# An antibody Fv against a Eubacterium Hpt domain

The binder covers a mostly helical surface of the Hpt domain-containing protein from uncultured Eubacterium sp. A short loop and the helices around it present aromatic and aliphatic side chains, bordered by polar groups. Nothing here is measured in a lab: the structures are computed, and so is the effect assigned to each mutation.

Target: MQIKEFYGVIGSDYQKVFARLCSNAIITKFVKAFLQDESYCNFISEYKKGNLEDAFRAVHMFKGLCLNLGFENLSQSSIEITKALRGGKNDVTPQMIEKLTKDYNFVVENIKNIDD

Starting Fv: VH: EVQLQESGPSLVKPSQTLSLTCSVTGDSANIIYWSWIRKFPGNKLEYMGYIFYNLLTEYHPSLKSRISITRDTSKNQYYLQLNSVTTEDTATYYCASNFFDVWGAGTTVTVSS VL: DIVLTQSPATLSVTPGDSVSLSCRASQSVGGELHWYQQKSHESPRLLIKYASQLESGIPSRFSGSGSGTDFTLSINSVETEDFGMYFCQQAESTLLTFGGGTKLEIK

This is the structural model for those sequences.
Amino acid sequence: MQIKEFYGVIGSDYQKVFARLCSNAIITKFVKAFLQDESYCNFISEYKKGNLEDAFRAVHMFKGLCLNLGFENLSQSSIEITKALRGGKNDVTPQMIEKLTKDYNFVVENIKNIDD
Amino acid sequence: EVQLQESGPSLVKPSQTLSLTCSVTGDSANIIYWSWIRKFPGNKLEYMGYIFYNLLTEYHPSLKSRISITRDTSKNQYYLQLNSVTTEDTATYYCASNFFDVWGAGTTVTVSS
Amino acid sequence: DIVLTQSPATLSVTPGDSVSLSCRASQSVGGELHWYQQKSHESPRLLIKYASQLESGIPSRFSGSGSGTDFTLSINSVETEDFGMYFCQQAESTLLTFGGGTKLEIK
């Protein structure tokens, strides 16, 4: 599928991303590069270890990337977790982790269907 | 608002390395890639390359063997290194954000013996 | 490389004249063509995105049109502040390229 169709499938507004990034080719390259980002896996790992400061840093970075790429549902899931960890607290629930992981996997699986 | 400022030498000798810094100040939350562009004395603009948020780079093919663009996220700076310069590299060098909606003031570099 | 050819190279006009600047691409860029103004001793300034979308803060006397390979920047009633260089730039490829520019100067 083409990059515009990809955004439609993941429930995101392509025109907002296109207005900011100004190139289909560049957007496609950056979206495909998301498959190589480590911040999601770093968050999961540090959170499971109980390293809440490192978990916060990882999910905060991940949130920034998702917002800039315009992944609307995944951005919302990462914002909720970022808020729950802010200031050293841990208000994260298992349901929040499940939602983040589901939204992440959905984006990742659909990126694999983008034509080059 | 975001501001970009280039800094570095104004004169470089042939065969040396040109090194420039772009300093970013203000709210950069909406910037995910940074570019270098140069303007030759004849008013020709050349896109040199960019660095992306996750450190992915892409360079103009004619420069690929001698260009490096890097970033220090802790200093909010990014850098241009151009090796083995010749007089053909004499230009005004600009850094710019995203699709050139914010440009630095530019820095003129002369390559001369 | 996608080559952008701008014409004319120089355009001499009197304030109040209306002008059109041409940009032709060596292959289709769809609507991914942008226009920049550069006045003497200044950095380039983005005028128009996506062939026809006027940037915030740019006077309405500027407009753009075209798609594919042929694009036009129009200035309706040129003002003295409009003299300078105008560049088109394509973003269809990740190898971004600029046109050679058109110099708008006072007659």

Binder residues carry HC or LC, for heavy or light chain, and all others belong to the target. Numbering is sequential along each chain and follows no antibody scheme. Each trial is compared with the parent, the best design up to that point.

At the start, HC aromatics gather around Phe30, HC Glu58 forms a salt bridge with Lys29, and the light chain covers the stretch from Phe18 to Ile26.

## The Cys22 loop and the Phe30 face

Trial 1 makes LC p.Tyr50His in CDR-L2, where the tyrosine rests on Phe18 and Cys22 and hydrogen-bonds to their backbones. The change is predicted to be neutral, and the parent stays. Histidine keeps the packing but not the hydrogen bonds, and LC Glu32 loses its bonds to Asn24. These bonds seem dispensable here, although a new contact between HC Tyr33 and Leu21 may compensate.

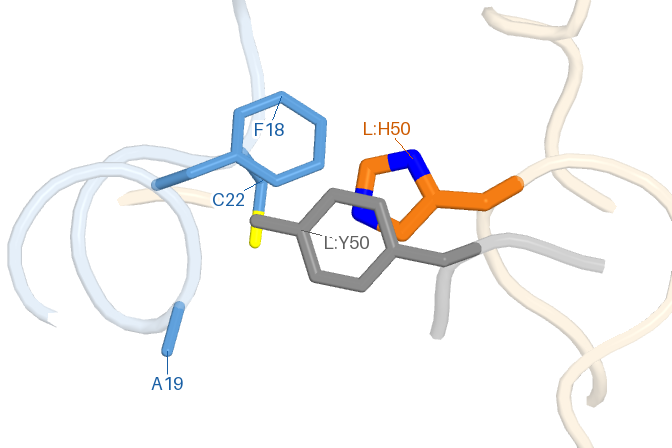
LC p.Tyr50His beside Phe18, Ala19 and Cys22, with the old side chain gray, the new one orange and target residues blue. Only one of the repeated predictions is pictured each time, with dashes for its possible hydrogen bonds; the text counts only contacts that most of the models share.

Trial 2 combines LC p.Tyr50Gln, at the same Phe18 and Cys22 contact, with HC p.Phe99Ser, replacing a CDR-H3 ring that lies against Leu21, Cys22 and Ile26. Computed binding holds level, so neither is kept. HC Ser99 reaches only Cys22 and LC Gln50 only Phe18, while HC Tyr33 again picks up Leu21. Neither site appears to require a ring.

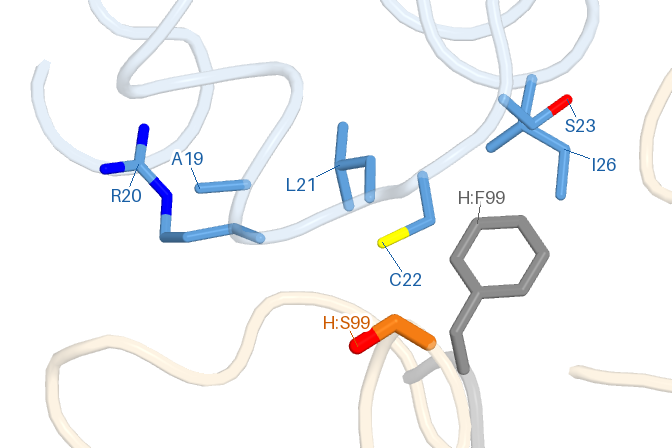
HC p.Phe99Ser with the target stretch from Ala19 to Ser23 and Ile26.

In trial 3, HC p.Tyr33Trp and HC p.Tyr50Gly alter CDR-H1 and CDR-H2 residues that both touch Phe30. The pair is predicted to be neutral and is dropped. HC Trp33 spans Ile26 and Phe30, HC Gly50 has no lasting contact, and HC Leu56 leaves Lys29. The larger ring may offset the missing one.

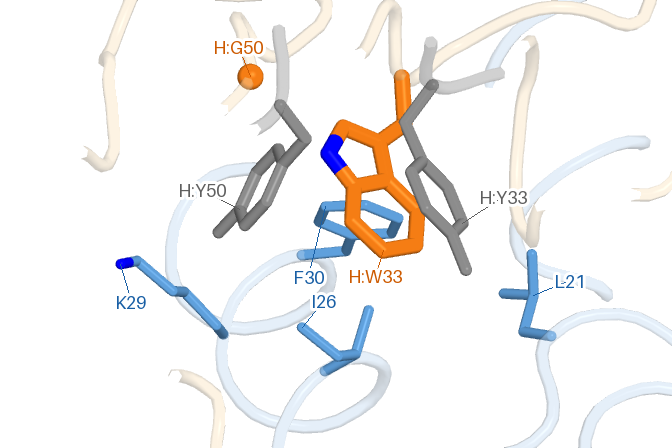
HC p.Tyr33Trp and HC p.Tyr50Gly near Leu21, Ile26, Lys29 and Phe30.

Trial 4 pairs HC p.Phe99Ile, at the contact with Leu21, Cys22 and Ile26, with LC p.Glu32Tyr. This CDR-L1 glutamate touches Phe18 and hydrogen-bonds to the side chain and backbone of Asn24. Computed binding goes down sharply, and the parent stands. The variant has no reliable placement, so new contacts cannot be read. A bulky tyrosine may fit poorly beside Asn24, but the branched isoleucine could also be responsible.

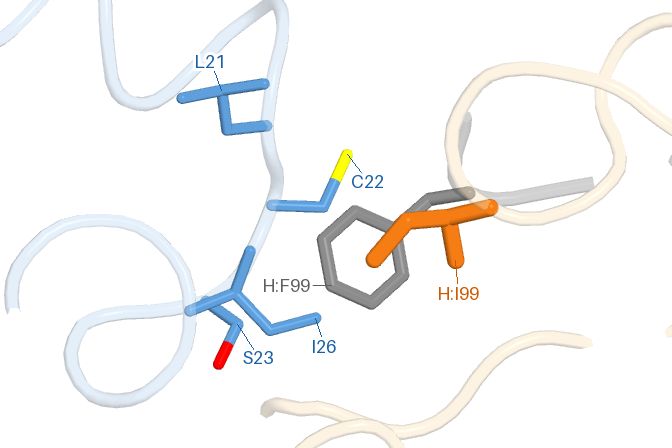
HC p.Phe99Ile next to Leu21, Cys22, Ser23 and Ile26.

Trial 5 introduces HC p.Tyr33Asp, at a Phe30 contact, and LC p.Ala91Trp in CDR-L3, where alanine sits against Ser23 and hydrogen-bonds to it through the backbone. The combination is predicted to be strongly deleterious and is discarded. Again the modelled arrangement is too uncertain to interpret. A charge against Phe30 and a large ring in a close-fitting spot are both plausible causes.

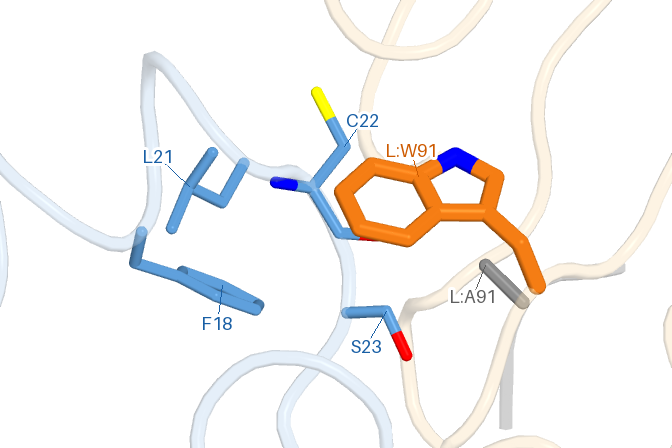
LC p.Ala91Trp, laid onto the parent's pose, with Phe18, Leu21, Cys22 and Ser23.

Trial 6 makes LC p.Tyr50Arg, replacing the ring on Phe18 and Cys22, and LC p.Glu92Tyr, at a residue that only grazes Ala25. Computed binding goes up, and both mutations enter the parent. LC Arg50 lies along Phe18 and Ala19 and hydrogen-bonds to the Ala19 backbone, while LC Tyr92 remains peripheral. Arginine's long stem and polar tip may suit this edge, but the gain cannot be assigned to either change alone.

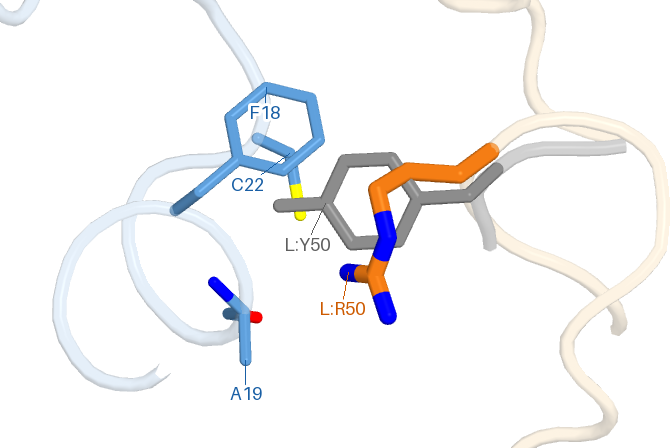
LC p.Tyr50Arg alongside Phe18, Ala19 and Cys22.

## The Asn68 flank and the Ala25 edge

Trial 7 is HC p.Ala29Ser in CDR-H1, where the current parent's alanine only brushes Asn68. Computed binding goes up by a large margin, and the serine is carried forward. Its backbone hydrogen-bonds to Asn68. HC Tyr53 also bonds to Asn68 while leaving Gly64, HC Phe52 gains Ala33, and HC Leu55 gains Gln36. Since the hydroxyl makes no target bond, the likely effect is indirect, a better seating of the heavy-chain loops.

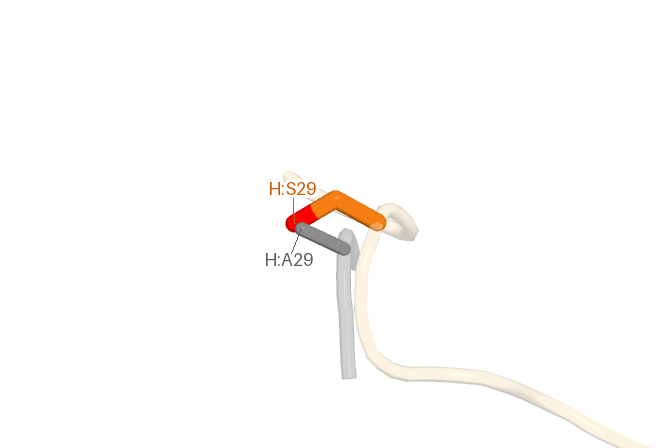
HC p.Ala29Ser, with no target residue close enough to be drawn.

Trial 8 tests HC p.Ile32Glu and LC p.Thr94Gln. The isoleucine nestles among Leu21, Phe30 and Asn68, and the threonine meets Ala25, Ile26 and Lys29. The predicted effect is strongly deleterious, leaving the parent unchanged. HC Glu32 forms a salt bridge with Arg20 but gives up Leu21 and Phe30, LC Gln94 retains only Lys29, and HC Ser29 loses its bond to Asn68. The salt bridge probably cannot repay the lost nonpolar packing.

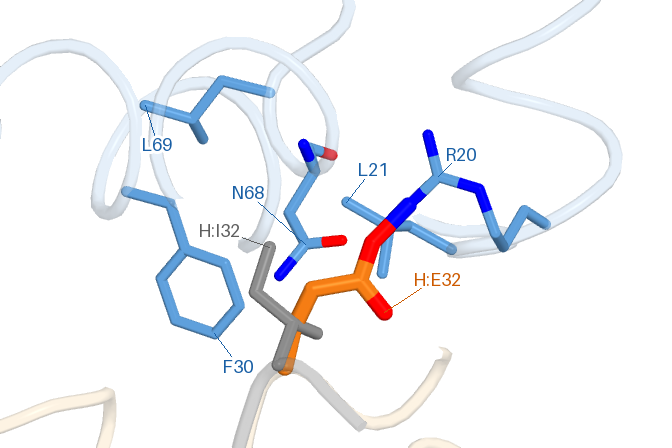
HC p.Ile32Glu among Arg20, Leu21, Phe30, Asn68 and Leu69.

Trial 9 combines HC p.Phe52Trp, at a CDR-H2 ring surrounded by Phe30, Ala33, Leu65 and Leu69, with LC p.Tyr92Arg at the fringe near Ala25. Computed binding goes down steeply, and neither is retained. Both new residues keep the old neighbours, yet HC Ser29 and HC Tyr53 lose their bonds to Asn68, and HC Leu55 leaves Leu65. The larger ring may displace the adjacent loops, although this pair does not isolate it.

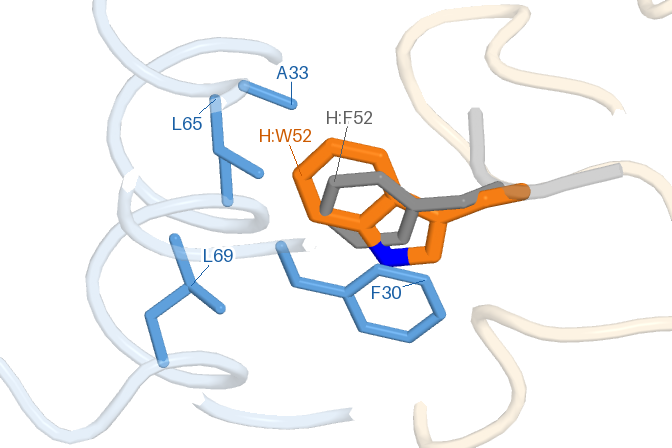
HC p.Phe52Trp with Phe30, Ala33, Leu65 and Leu69.

In trial 10, HC p.Tyr33Phe removes the hydroxyl from a ring on Phe30, and LC p.Ser93Asn changes a residue in glancing contact with Ala25. Together they are predicted to be strongly deleterious and are set aside. The local contacts persist, but HC Tyr53 loses its Asn68 bond and HC Leu55 leaves Ala33 and Gln36. The contacts do not explain how such small changes cause this shift.

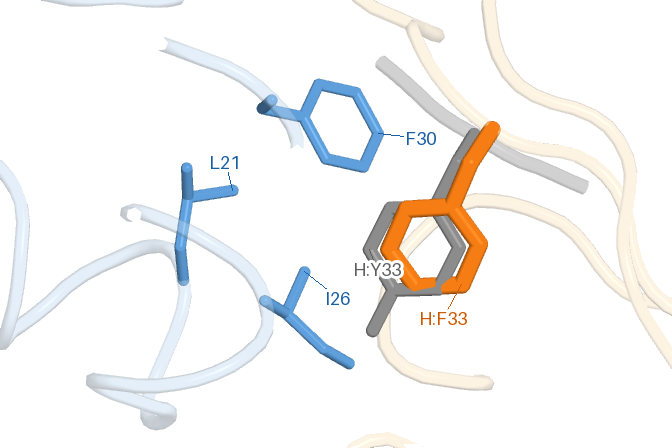
HC p.Tyr33Phe near Leu21, Ile26 and Phe30.

## Side chains from Phe18 to Asp37

Trial 11 makes HC p.Ile31Phe, HC p.Tyr33Phe, HC p.Tyr50Phe and HC p.Phe99Tyr. In the parent, the isoleucine skims Asn68, both tyrosines touch Phe30, and the phenylalanine touches Cys22. Computed binding goes down, so the set is dropped. HC Phe31 finds no stable partner, HC Phe33 and HC Phe50 stay on Phe30, and HC Tyr99 moves to Leu21 and Ile26. HC Ser29 and HC Tyr53 lose their Asn68 bonds. Sharing HC Phe33 with trial 10 hints that the missing hydroxyl matters, without establishing it.

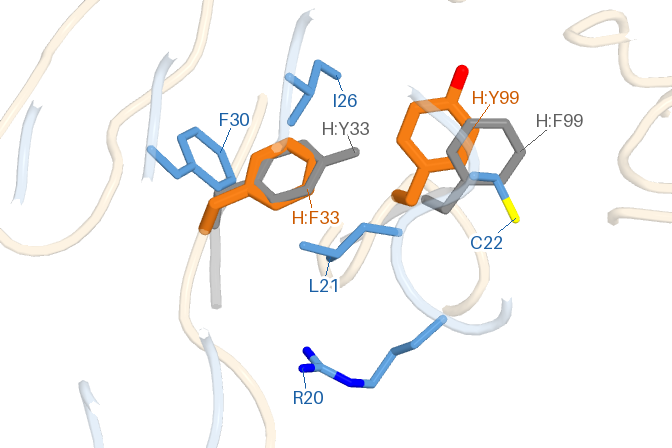
HC p.Phe99Tyr and HC p.Tyr33Phe with Arg20, Leu21, Cys22, Ile26 and Phe30.

Trial 12 is LC p.Arg50Ile, replacing an arginine that now leans on Phe18 and Cys22. The prediction is neutral, and arginine stays. Isoleucine covers the same residues, suggesting that this site needs some packing but no particular charge. That also weakens the case for arginine's polar tip as the source of the gain in trial 6.

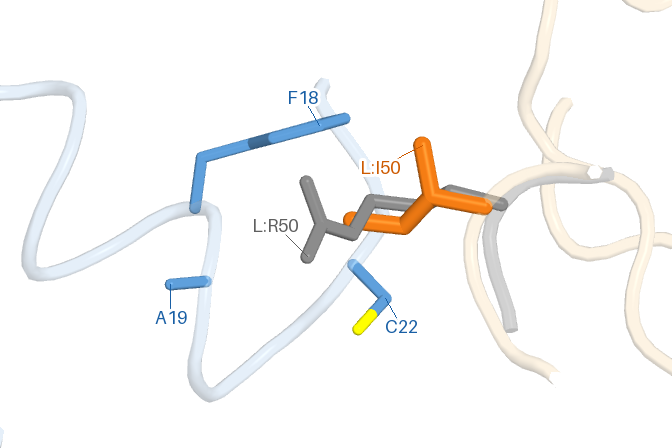
LC p.Arg50Ile beside Phe18, Ala19 and Cys22.

Trial 13 brings together HC p.Ile31Val, HC p.Ile32Val, HC p.Leu55Ile and LC p.Thr94Ser. HC Ile31 lies at the margin of Asn68, and HC Ile32 contacts Leu21, Phe30 and Asn68. HC Leu55 meets Ala33, Gln36, Asp37 and Leu65, while LC Thr94 meets Ala25, Ile26 and Lys29. The set is predicted to be beneficial and becomes the parent. The valines preserve the old contacts, HC Ile55 releases Leu65, and LC Ser94 keeps only Lys29. Compact side chains of similar chemistry may ease the fit, but no added contact explains the gain.

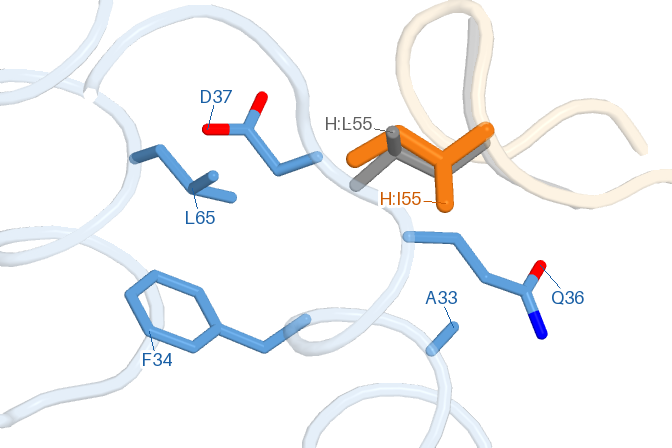
HC p.Leu55Ile with Ala33, Phe34, Gln36, Asp37 and Leu65.

Trial 14 tests HC p.Phe99Tyr alone, where the parent's ring touches Cys22. Computed binding is essentially unchanged, and phenylalanine remains. Tyrosine extends the contact to Arg20 and Leu21, apparently to no advantage. This suggests that the other mutations drove the loss in trial 11.

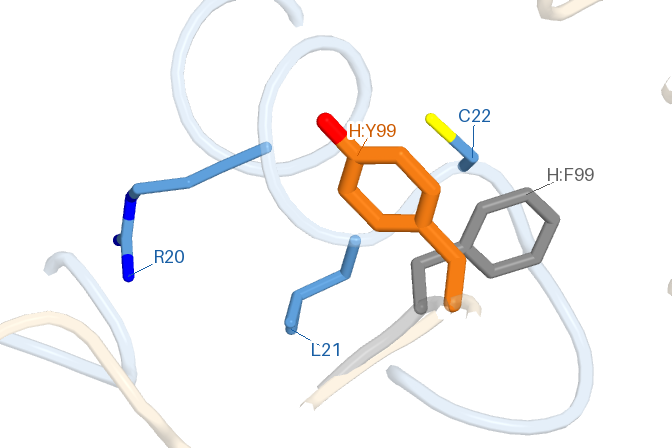
HC p.Phe99Tyr next to Arg20, Leu21 and Cys22.

## CDR-H2 and the surrounding loops

Trial 15 makes HC p.Phe52Trp by itself, at the site bounded by Phe30, Ala33, Leu65 and Leu69. Computed binding goes down markedly, and the parent is kept. Tryptophan gains a hydrogen bond to Asn68 but loses Ala33. HC Ser29 also loses its Asn68 bond, and HC Val32 comes away from Leu21 and Phe30. With trial 9, this suggests that the indole is too large to fit without disturbing CDR-H1.

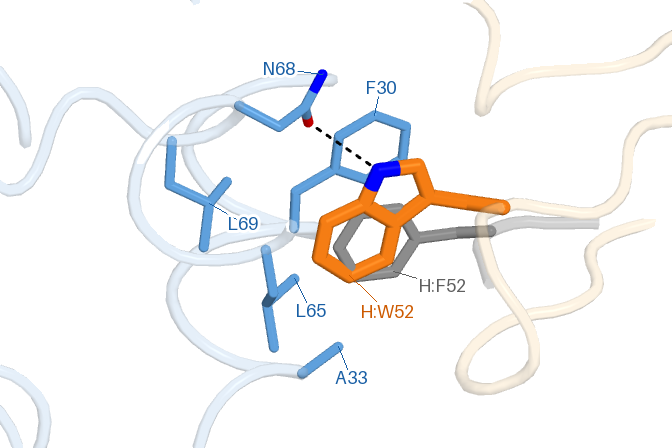
HC p.Phe52Trp among Phe30, Ala33, Leu65, Asn68 and Leu69.

Trial 16 combines HC p.Tyr50His, HC p.Leu56Trp, LC p.Ser93Tyr and LC p.Ser94Ile. HC Tyr50 rests on Phe30, HC Leu56 on Lys29 and Ala33, and LC Ser94 on Lys29, while LC Ser93 just reaches Ala25. The group is predicted to be strongly deleterious and is discarded. No dependable complex emerges. Added bulk along the Ala25 to Ala33 helix may prevent seating, but no single mutation can be blamed.

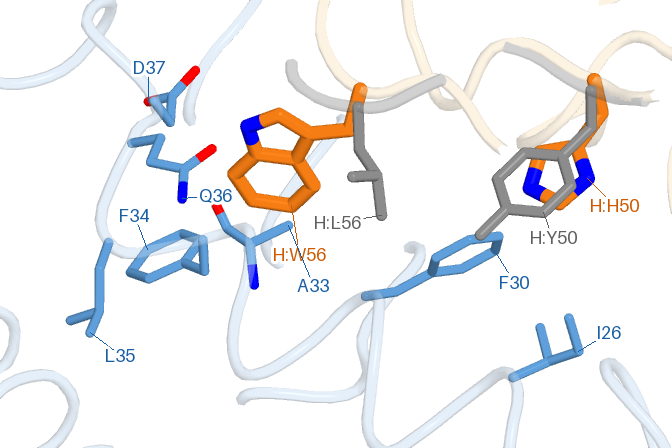
HC p.Leu56Trp and HC p.Tyr50His, laid onto the parent's pose, with Ile26, Phe30 and Ala33 to Asp37.

Trial 17 makes HC p.Phe100Gly in CDR-H3 and LC p.Gln53Thr in CDR-L2. Neither old residue has a lasting target contact. Computed binding goes up, and both mutations are kept. The new residues also stay clear of the target, but HC Tyr33 gains Leu21 and Ile26, and HC Tyr53 hydrogen-bonds to the Leu65 backbone. HC Ser29 loses its Asn68 bond, so that bond appears dispensable. The benefit is probably indirect, perhaps because smaller side chains let neighbouring loops settle.

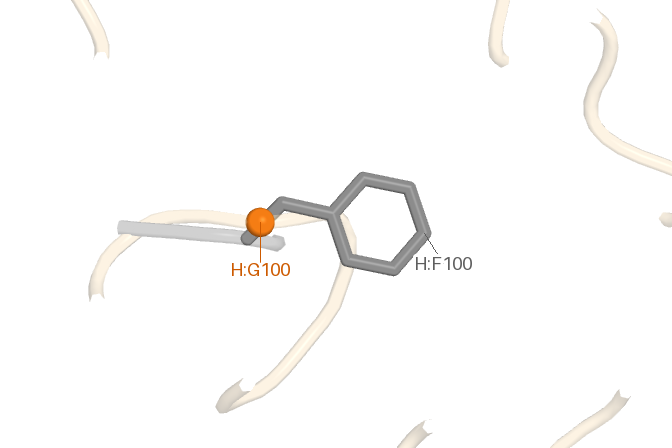
HC p.Phe100Gly, with no target residue near enough to be drawn.

## What the target wants from a binder

The best design comes from trial 17, with computed binding far above the start and a confidently predicted interface. It carries HC Ser29, Val31, Val32, Ile55 and Gly100, and LC Arg50, Thr53, Tyr92 and Ser94.

Final Fv: VH: EVQLQESGPSLVKPSQTLSLTCSVTGDSSNVVYWSWIRKFPGNKLEYMGYIFYNILTEYHPSLKSRISITRDTSKNQYYLQLNSVTTEDTATYYCASNFGDVWGAGTTVTVSS VL: DIVLTQSPATLSVTPGDSVSLSCRASQSVGGELHWYQQKSHESPRLLIKRASTLESGIPSRFSGSGSGTDFTLSINSVETEDFGMYFCQQAYSSLLTFGGGTKLEIK

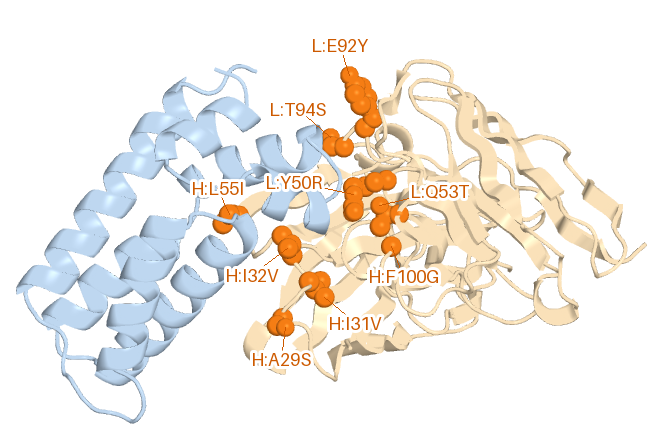
The whole final complex, with the target pale blue, the binder pale orange and side chains that differ from the start as orange spheres.

The predictions favor nonpolar packing centred on Phe30. This means a compact aliphatic residue at HC 32, tyrosine at HC 33 beside Leu21 and Ile26, and phenylalanine at HC 52 reaching Ala33, Leu65 and Leu69. HC Tyr50, Ile55 and Leu56 complete the cover.

Around that core, the favored design has serine at HC 29 and uses HC Tyr53 to bond with Asn68 and the Gly64 and Leu65 backbone. HC Glu58 and LC Ser94 engage Lys29, LC Glu32 bonds to Asn24, and a small LC Ala91 meets Ser23. LC 50 and HC 99, beside Cys22, appear more tolerant of substitution.

The clearest thing to avoid is tryptophan at HC 52. On evidence from combined mutations only, the predictions also disfavor acidic residues at HC 32 or HC 33, phenylalanine at HC 33, and added bulk at LC 32, LC 91 or along the Lys29 helix. They favor conservative changes that preserve the packing around Phe30 over a new salt bridge or hydrogen bond gained at its expense.